The target was a DUF3108 domain-containing protein from Streptosporangiaceae.

Target sequence: MSSRYRHGVIHYMGDGVGVRGREEWTLTAAEDGTRTLRAHCRMFDTDIERDVVHTASAGFRPLRSFVSHRVGGAFLGEGWFVFGEDTLESELLLRDEGRVSQRVPLAGPPPFFVPHAVCCDAWIVPAYDLAAGGPQPLTGGFRSSPRPNGATGPYADELGDLTATLVGEETITVPAGTFPTRHFLLTSDGGAEEHLWTSTDGDWLLIRLRSDRLSSSYELVELRDGG

Starting nanobody, numbered sequentially along the chain: QVQLQESGGGLVQPGGSLRLSCSASGSDLIFYIMGWYRQALGKQRELVANISIIGKPYYIDSVKGRFTISRDNAKNMVYLQMNSLKPEDTAVYFCNAVEYDEEDEEGFTRYWGQGTQVTVSS

A model of the two together, with the target as the first chain:
């Protein structure tokens, strides 16, 4: 009948430098269970600016995304991504290459898409089977850039192997408040580890993300429900 | 390769002002995002202010309205005007430059100055 609206702010933090970026996001949840995250992201130290619209199914599988970004005030690229049953299609406009199309055959529906808005990283873990538990492979995910800061492309780039493990449920405090969370360990190729804390309210909001490899962390600093 | 040298630090009373300068040599400033970071004794270094290649500034909340970053590309200089200084602004202040580097894993190369001490005594 009606959509639900949520708004939040995430701070990007670097070890030894403090706050180095900021992301403002909105969530619209439709009655049929589809959800759209919209994010404006800025990294102050590198002058990266990104806009993302990412829509997932009721099961949190990616349906479609749009990514646009600039670096140093200059346009770098933008693109649309459409996730079908057998094909991921993209239509891109890239500063250096012009109009580019990709058509990527899929072995099965991707479990997630990372468009380099940090709020969207929380939508990696709905693919985890909570009832089964233990370490679980999440294969066939995609990202809009292989660079950790997202400052290439965008283009469809398949991730290597990713293993998710539910460490447990815990209540954590961040500047936005105190939240019950699910705490996941994500392990990628080469053994790099990330810790992800997501809300338990059915929207899978990012509450905290920690990457030791990148010496960075991300925390929810504002959350407001309703429009 | 840009080299950075800070100046203008010193001792000041609460409510006072200082202007920090950062001189760049070895490259034109027009290629760099410039910033000021600070590190208080026993604390992590933190971003204070950044200014983009095109002159768009950013400030952390604790200094917004009190500090102003600016750049003078013709003189190869970056400035931090610090007004209404407080004891909690006491720190070593570092100039920072960032250039785009397509060959780097992160896409950027960073350069730091040696730092200049600012002390705000109560």
């Amino acid at each position: 009948m009606s959509s639900r609206y949520r708004h939040g702010v995430i701070h990007y933090m670097g070890d030894g430098v403090g706050v180095r970026g900021r992301e403002e996001w909105t969530l619209t949840a439709a009655e049929d269970g589809t959800r759209t995250l919209r994010a404006h992201c800025r990294m102050f130290d590198t002058d990266i600016e990104r806009d993302v619209v990412h829509t997932a199914s009721a099961g949190f599988r990616p349906l479609r995304s749009f990514v646009s970004h600039r670096v140093g005030g200059a346009f770098l690229g933008e693109g649309w991504f459409v996730f079908g049953e057998d094909t991921l299609e993209s239509e891109l406009l890239l500063r250096d290459e012009g109009r580019v199309s990709q058509r990527v055959p899929l072995a099965g529906p991707p479990p997630f898409f990372v468009p380099h808005a940090v709020c969207c990283d929380a939508w990696i873990v709905p693919a985890y089977d909570l009832a089964a538990g233990g370490p679980q492979p999440l294969t066939g995910g995609f990202r809009s850039s292989p660079r950790p800061n997202g400052a290439t492309g965008p283009y469809a780039d398949e991730l290597g192997d990713l293993t998710a493990t539910l460490v447990g449920e815990e209540t954590i405090t961040v500047p936005a408040g105190t939240f019950p969370t699910r705490h996941f360990l994500l392990t990628s190729d080469g053994g790099a580890e990330e810790h992800l804390w997501t809300s338990t309210d059915g929207d899978w909001l990012l509450i905290r993300l920690r990457s030791d490899r990148l010496s960075s962390s991300y925390e929810l600093v504002e959350l407001r429900d309703g429009g | 390769q840009v080299q950075l040298q800070e100046s203008g630090g010193g001792l000041v009373q609460p409510g006072g002002s200082l202007r920090l300068s950062c001189s760049a040599s070895g490259s034109d400033l027009i290629f760099y995002i410039m910033g000021w970071y600070r590190q208080a004794l026993g604390k992590q270094r933190e971003l204070v202010a950044n200014i983009s290649i095109i002159g768009k500034p950013y400030y952390i909340d604790s200094v917004k309205g009190r500090f102003t970053i600016s750049r003078d590309n013709a003189k190869n200089m970056v400035y931090l005007q610090m007004n209404s200084l407080k004891p909690e602004d006491t720190a070593v202040y570092f100039c920072n430059a960032v250039e785009y580097d397509e060959e780097d894993e992160e896409g950027f190369t960073r350069y730091w100055g040696q730092g200049t001490q600012v002390t705000v005594s109560s």

All structures and binding effects described here were computed, and none was measured.

p.Ile33Leu with p.Asp104Gly and p.Phe108Tyr — predicted call: worse than the starting design. In the starting nanobody, Ile33 in CDR1 had rested against target Thr46 and Asp47. In CDR3, Phe108 had lain against target Thr46, Ile48 and Val71, while Asp104 only grazed target Arg147. The variant could not be placed reliably on the target, so there were no new contacts to compare and no single edit could be blamed. The starting design remained the current lead.

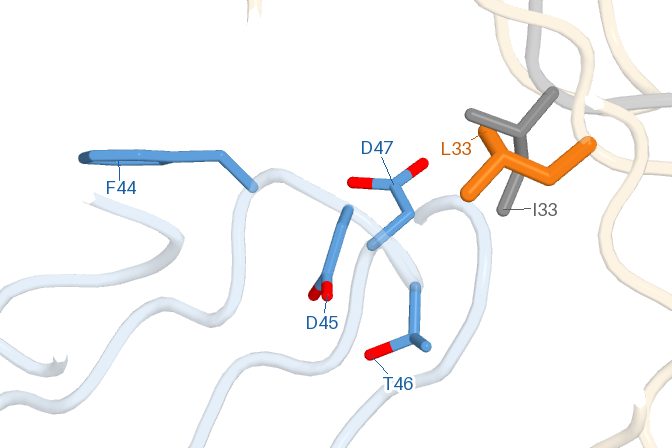
The p.Ile33Leu edit near target Phe44, Asp45, Thr46 and Asp47, with the old side chain in gray, the new one in orange and target residues in blue. Each close-up shows one of several predicted models, with close polar atoms joined by dashes; some don't hold up in repeat predictions, and the text doesn't count them.

The variant combining p.Ile33Asn, p.Lys56Arg and p.Pro57Ile was predicted to bind more tightly than the current lead. Asn33 replaced nonpolar contact with hydrogen bonds to the backbone of target Asp45 and Thr46, a natural use of an amide beside a loop. In CDR2, Lys56 had formed a salt bridge with target Glu49. Arg56, with its broader charged group, bridged to both Asp47 and Glu49 on that strand, though it too sat near the target's positive Arg42. Ile57 merely brushed that arginine, where proline had made no lasting contact. The added polar bonds plausibly explained the gain, but the credit could not be divided. All three edits were carried forward.

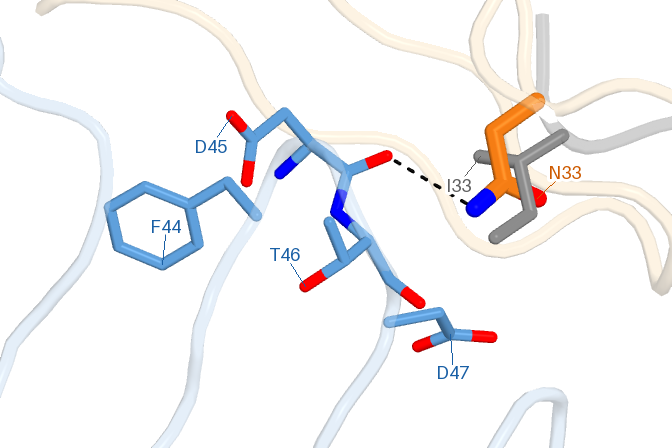
The p.Ile33Asn edit beside target Phe44, Asp45, Thr46 and Asp47.

Together, p.Val98Glu, p.Phe108Leu and p.Arg110Val were computed to be strongly unfavorable for binding. All three lay in CDR3. Val98 had lightly touched target Asp45 and Thr46, Phe108 had covered target Thr46, Ile48 and Val71, and Arg110 had formed a salt bridge with target Asp45. No dependable model of the new complex emerged. Placing a carboxylate near Asp45 while removing its positive partner may have been costly, as may the loss of the aromatic ring. The edits were dropped.

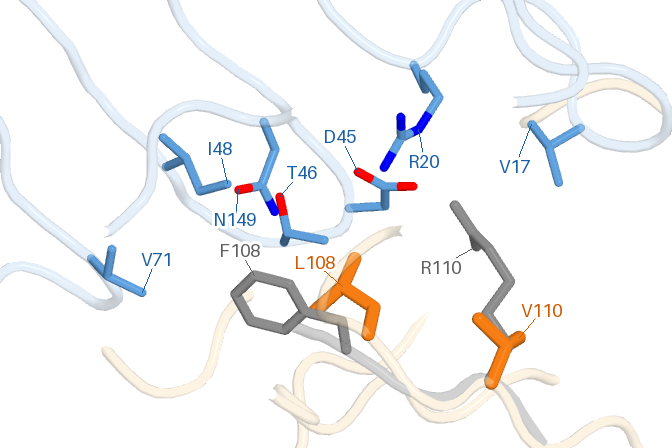
The p.Phe108Leu and p.Arg110Val edits, overlaid on the earlier design's pose, with target Val17, Arg20, Asp45, Thr46, Ile48, Val71 and Asn149.

The expectation for p.Asp104Gln was that it left binding essentially unchanged. The CDR3 aspartate had hardly reached target Arg147, whereas the glutamine variant made a backbone hydrogen bond to it. Elsewhere, binder Arg110 lost its packing against target Asp45. The new bond brought no net benefit, and the current lead stood.

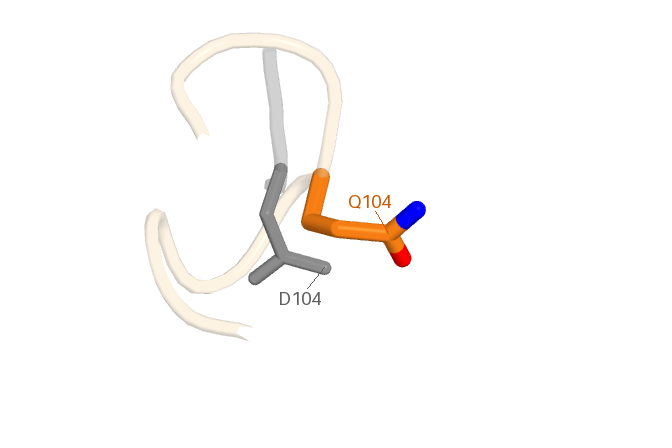
The p.Asp104Gln edit, with no target residue close enough to be drawn.

p.Asp104Glu — predicted call: no real difference. Glutamate gave the same backbone bond to target Arg147, while binder Arg110 again eased off target Asp45 and framework Arg45 lost a hydrogen bond to target Gly16. Since Asp, Gln and Glu fared alike, neither charge nor a little extra length seemed to matter here. Asp104 stayed.

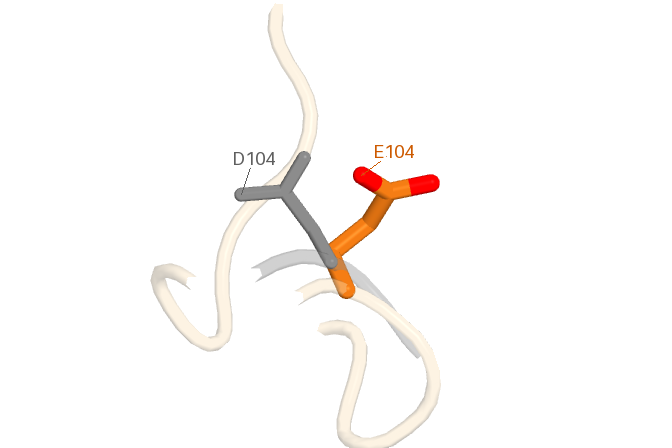
The p.Asp104Glu edit, with no target residue within drawing range.

The p.Arg56Gly variant was modelled as binding less tightly than the current lead. Glycine removed the CDR2 side chain that had paired with target Asp47 and Glu49, and the nanobody no longer had a well-defined placement. This suggested that those salt bridges outweighed any repulsion from target Arg42, although glycine might also have loosened the loop. Arg56 was retained.

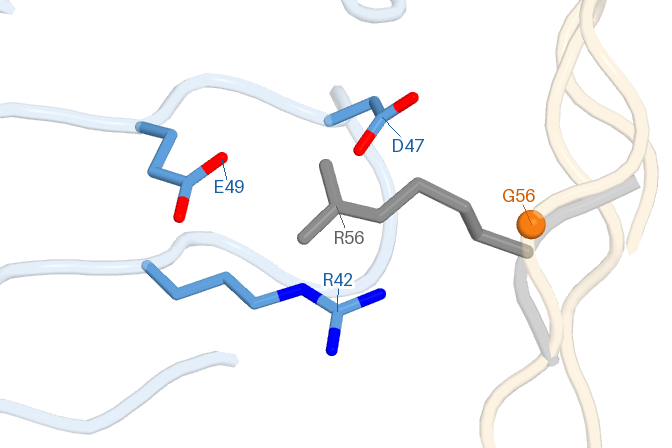
The p.Arg56Gly edit facing target Arg42, Asp47 and Glu49.

On its own, p.Phe108Tyr was predicted to be neutral for binding. The tyrosine kept contact with target Thr46 but gave up target Ile48 and Val71. Binder Arg110 gained contact with target Val17, while framework Leu47 lost a backbone hydrogen bond to it. Either ring evidently served, which made this edit an unlikely sole cause of the earlier loss alongside p.Ile33Leu and p.Asp104Gly. It was not adopted.

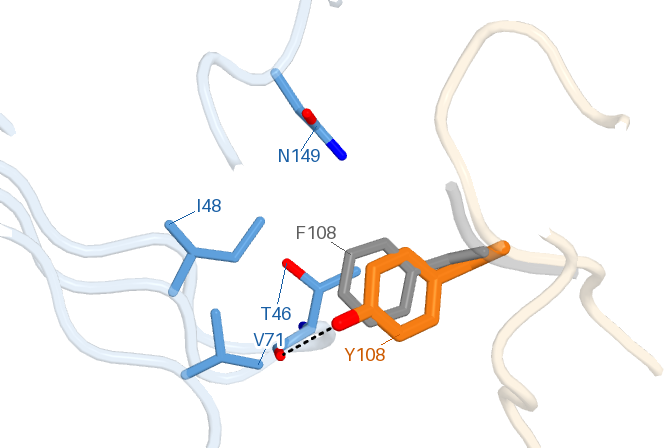
The p.Phe108Tyr edit with target Thr46, Ile48, Val71 and Asn149.

The forecast for p.Arg56Asn with p.Gly107Arg and p.Arg110Gly was that they weakened binding severely. Binder Arg56 and Arg110 had supplied salt bridges to target Asp47, Glu49 and Asp45, and neither replacement carried a charge. Gly107 in CDR3 had skimmed target Arg147 and Asn149, so an arginine there could have added crowding and repulsion. With no trustworthy complex to inspect, these remained inferences, though the result agreed with the earlier cost of removing Arg56. The current lead was kept.

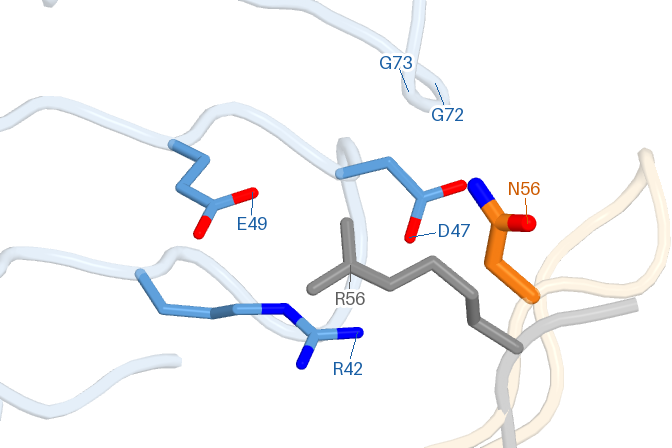
The p.Arg56Asn edit with target Arg42, Asp47, Glu49, Gly72 and Gly73.

p.Glu106Thr — predicted call: about the same. Both residues made a backbone hydrogen bond to target Asn149 from this CDR3 position, and nothing else shifted. The glutamate's negative charge appeared to contribute little, and the short threonine added nothing. The edit was set aside.

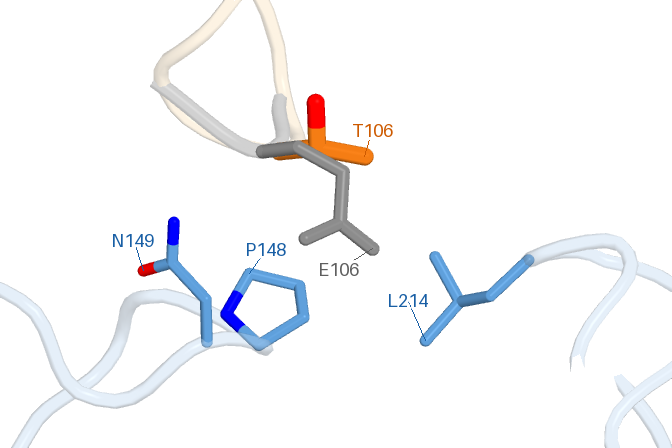
The p.Glu106Thr edit near target Pro148, Asn149 and Leu214.

The p.Glu102Trp variant was expected to bind about as tightly as the current lead. Tryptophan preserved the backbone hydrogen bond from this part of CDR3 to target Arg147, but its large ring found no packing partner. Around target Val17, binder Arg110 gained a contact and binder Leu47 lost a backbone bond. Position 102 apparently tolerated bulk and did not require an acid. Glu102 remained.

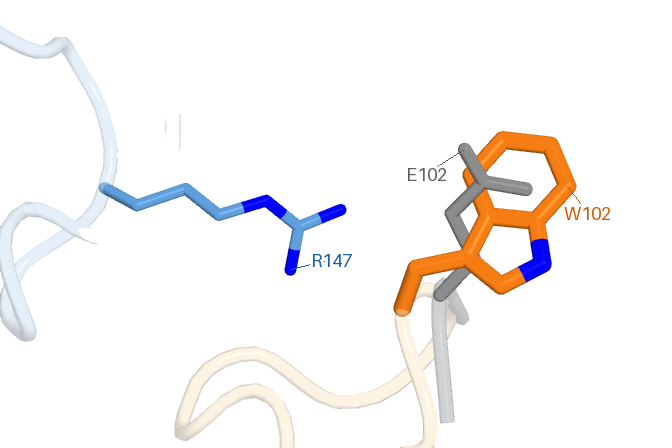
The p.Glu102Trp edit beside target Arg147.

Taken alone, p.Arg110Gly was computed to be neutral for binding. Arg110 had lain against target Asp45 and formed a salt bridge with it, yet glycine made no persistent contact and cost nothing evident. The arginine had also been close to target Arg20, so attraction and repulsion may have roughly cancelled. Losing Arg110 was therefore unlikely to explain, by itself, either large drop in which it had been replaced. The current lead was unchanged.

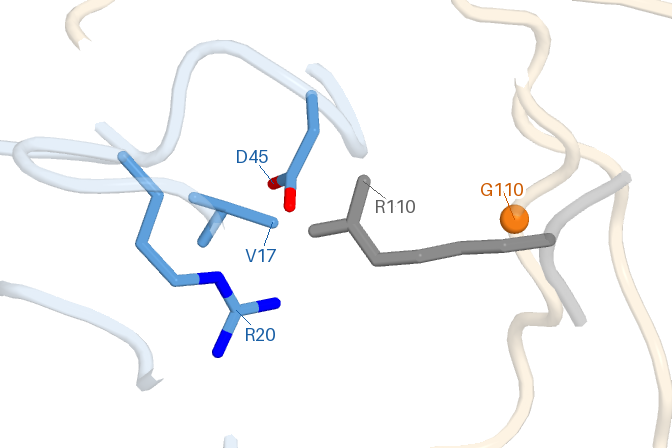
The p.Arg110Gly edit with target Val17, Arg20 and Asp45.

The prediction for p.Glu106Lys was that it strengthened binding. Lysine kept the backbone bond to target Asn149 and also settled against Leu214 in a target helix, a contact neither glutamate nor threonine had made. Its long hydrocarbon stem probably suited the leucine, although a role for the positive charge was not excluded. Binder Phe108 gained contact with target Arg20, while binder Arg45 lost its bond to target Gly16 and binder Arg110 its packing on target Asp45. This variant became the current lead.

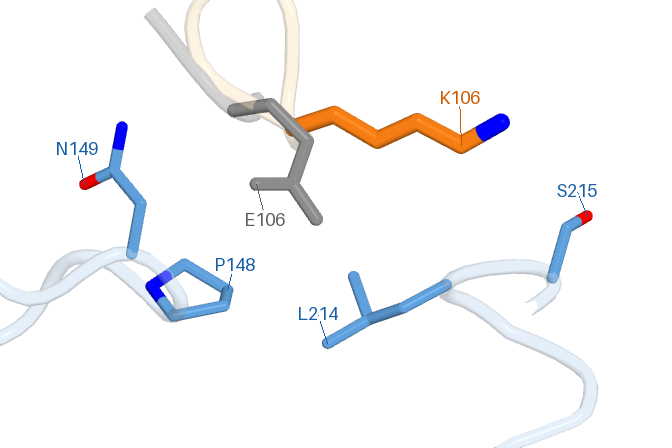
The p.Glu106Lys edit with target Pro148, Asn149, Leu214 and Ser215.

p.Val98Ile — predicted call: better. Valine had only just reached target Asp45 and Thr46, and isoleucine, one carbon larger, packed against both. Other binder residues gained contacts too: Asn50 with target Asp45, Arg56 with target Gly73, and Tyr100 through a hydrogen bond to the backbone of target Thr46. The extra carbon likely filled a small gap and seated the target loop more snugly. The edit was carried forward.

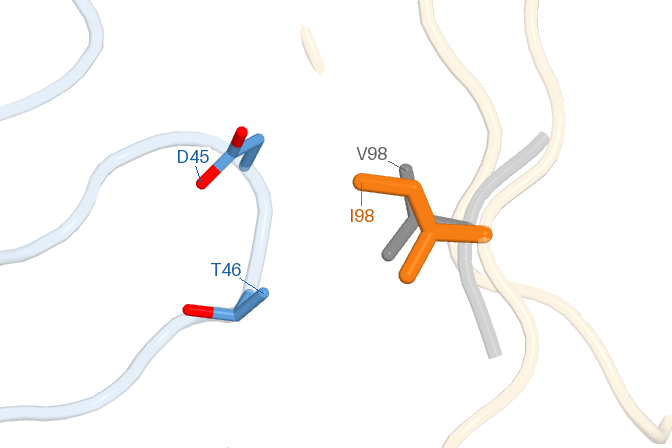
The p.Val98Ile edit beside target Asp45 and Thr46.

The p.Glu102Arg variant was predicted to bind far less tightly than the current lead. The backbone hydrogen bond to target Arg147 gave way to a glancing contact, and a restored bond from binder Arg45 to target Gly16 did not compensate. Because bulky, uncharged tryptophan had been tolerated in an earlier lead, repulsion between the two arginines was a likelier cause than size or loss of the acid. The edit was discarded.

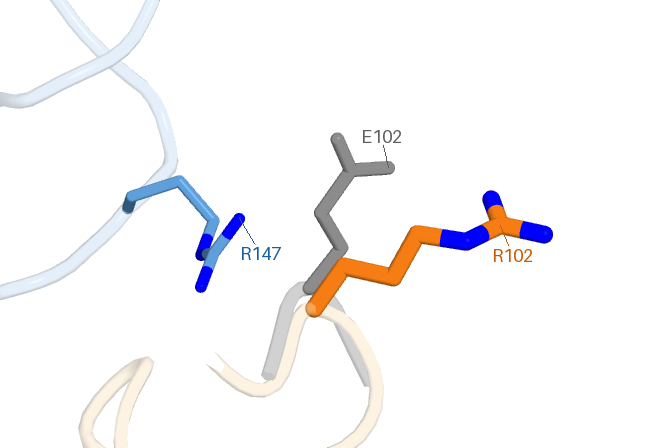
The p.Glu102Arg edit beside target Arg147.

In the model, p.Ile54Thr was strongly favorable for binding. Ile54 in CDR2 had simply rested on target Gly72. Threonine kept that contact and added a hydrogen bond to the glycine's backbone, while binder Asn50 gained packing against target Phe44. A loop glycine leaves its backbone accessible, which probably suited a small hydroxyl-bearing residue better than a purely nonpolar one. Thr54 joined the current lead.

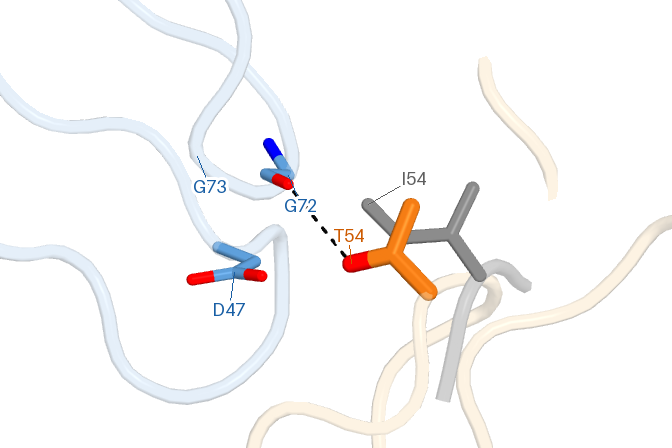
The p.Ile54Thr edit with target Asp47, Gly72 and Gly73.

The expected effect of p.Tyr58Leu with p.Tyr100Lys and p.Arg110Thr was to weaken binding sharply. Tyr58 in CDR2 had leaned on target Phe44. Tyr100 in CDR3 had covered target Thr46 and Val71 and bonded to the Thr46 backbone, while Arg110 had touched target Val17 and paired with target Asp45. The variant yielded no credible binding geometry. As Arg110 had been dispensable in an earlier lead, suspicion fell on losing the tyrosines, though neither was tested alone. None of these edits was kept.

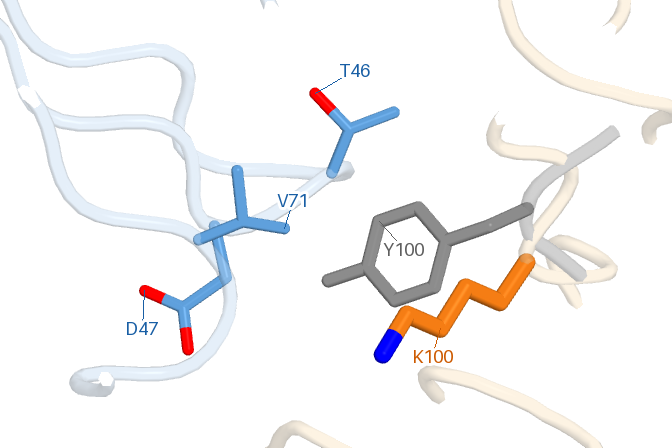
The p.Tyr100Lys edit with target Thr46, Asp47 and Val71.

The best design overall carried p.Ile33Asn, p.Ile54Thr, p.Lys56Arg, p.Pro57Ile, p.Val98Ile and p.Glu106Lys. It was predicted to bind far better than the starting nanobody, with a confidently modelled interface.

Its sequence was: QVQLQESGGGLVQPGGSLRLSCSASGSDLIFYNMGWYRQALGKQRELVANISITGRIYYIDSVKGRFTISRDNAKNMVYLQMNSLKPEDTAVYFCNAIEYDEEDEKGFTRYWGQGTQVTVSS

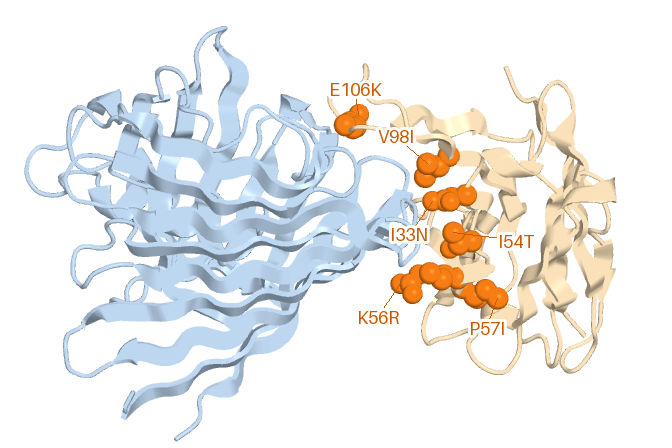
The whole final complex, with the target in pale blue, the binder in pale orange and the side chains that differ from the start as orange spheres.

The predictions favored a binder that closely fitted the target stretch from Phe44 to Glu49 and the nearby Gly72 loop. The clearest preferences were for a small hydrogen-bonding side chain at binder position 54, isoleucine over valine at 98, a long positive side chain at 56 facing target Asp47 and Glu49, and lysine at 106 against target Leu214. Asn33 bonded to the target backbone, and Tyr58 and Tyr100 supplied aromatic packing, but their individual worth was not isolated. The same held for binder Asn50 and Ser52 along the central stretch, Tyr37 and Trp112 on target Val17, and the salt bridge from binder Glu105 to target Arg213.

Binder position 108 accepted either Phe or Tyr, and the single edits at 104 and 110 made little predicted difference. The predictions argued against stripping the side chain from 56 or placing arginine at 102 near target Arg147. More tentatively, they discouraged an acid at 98 and replacing both tyrosines at 58 and 100.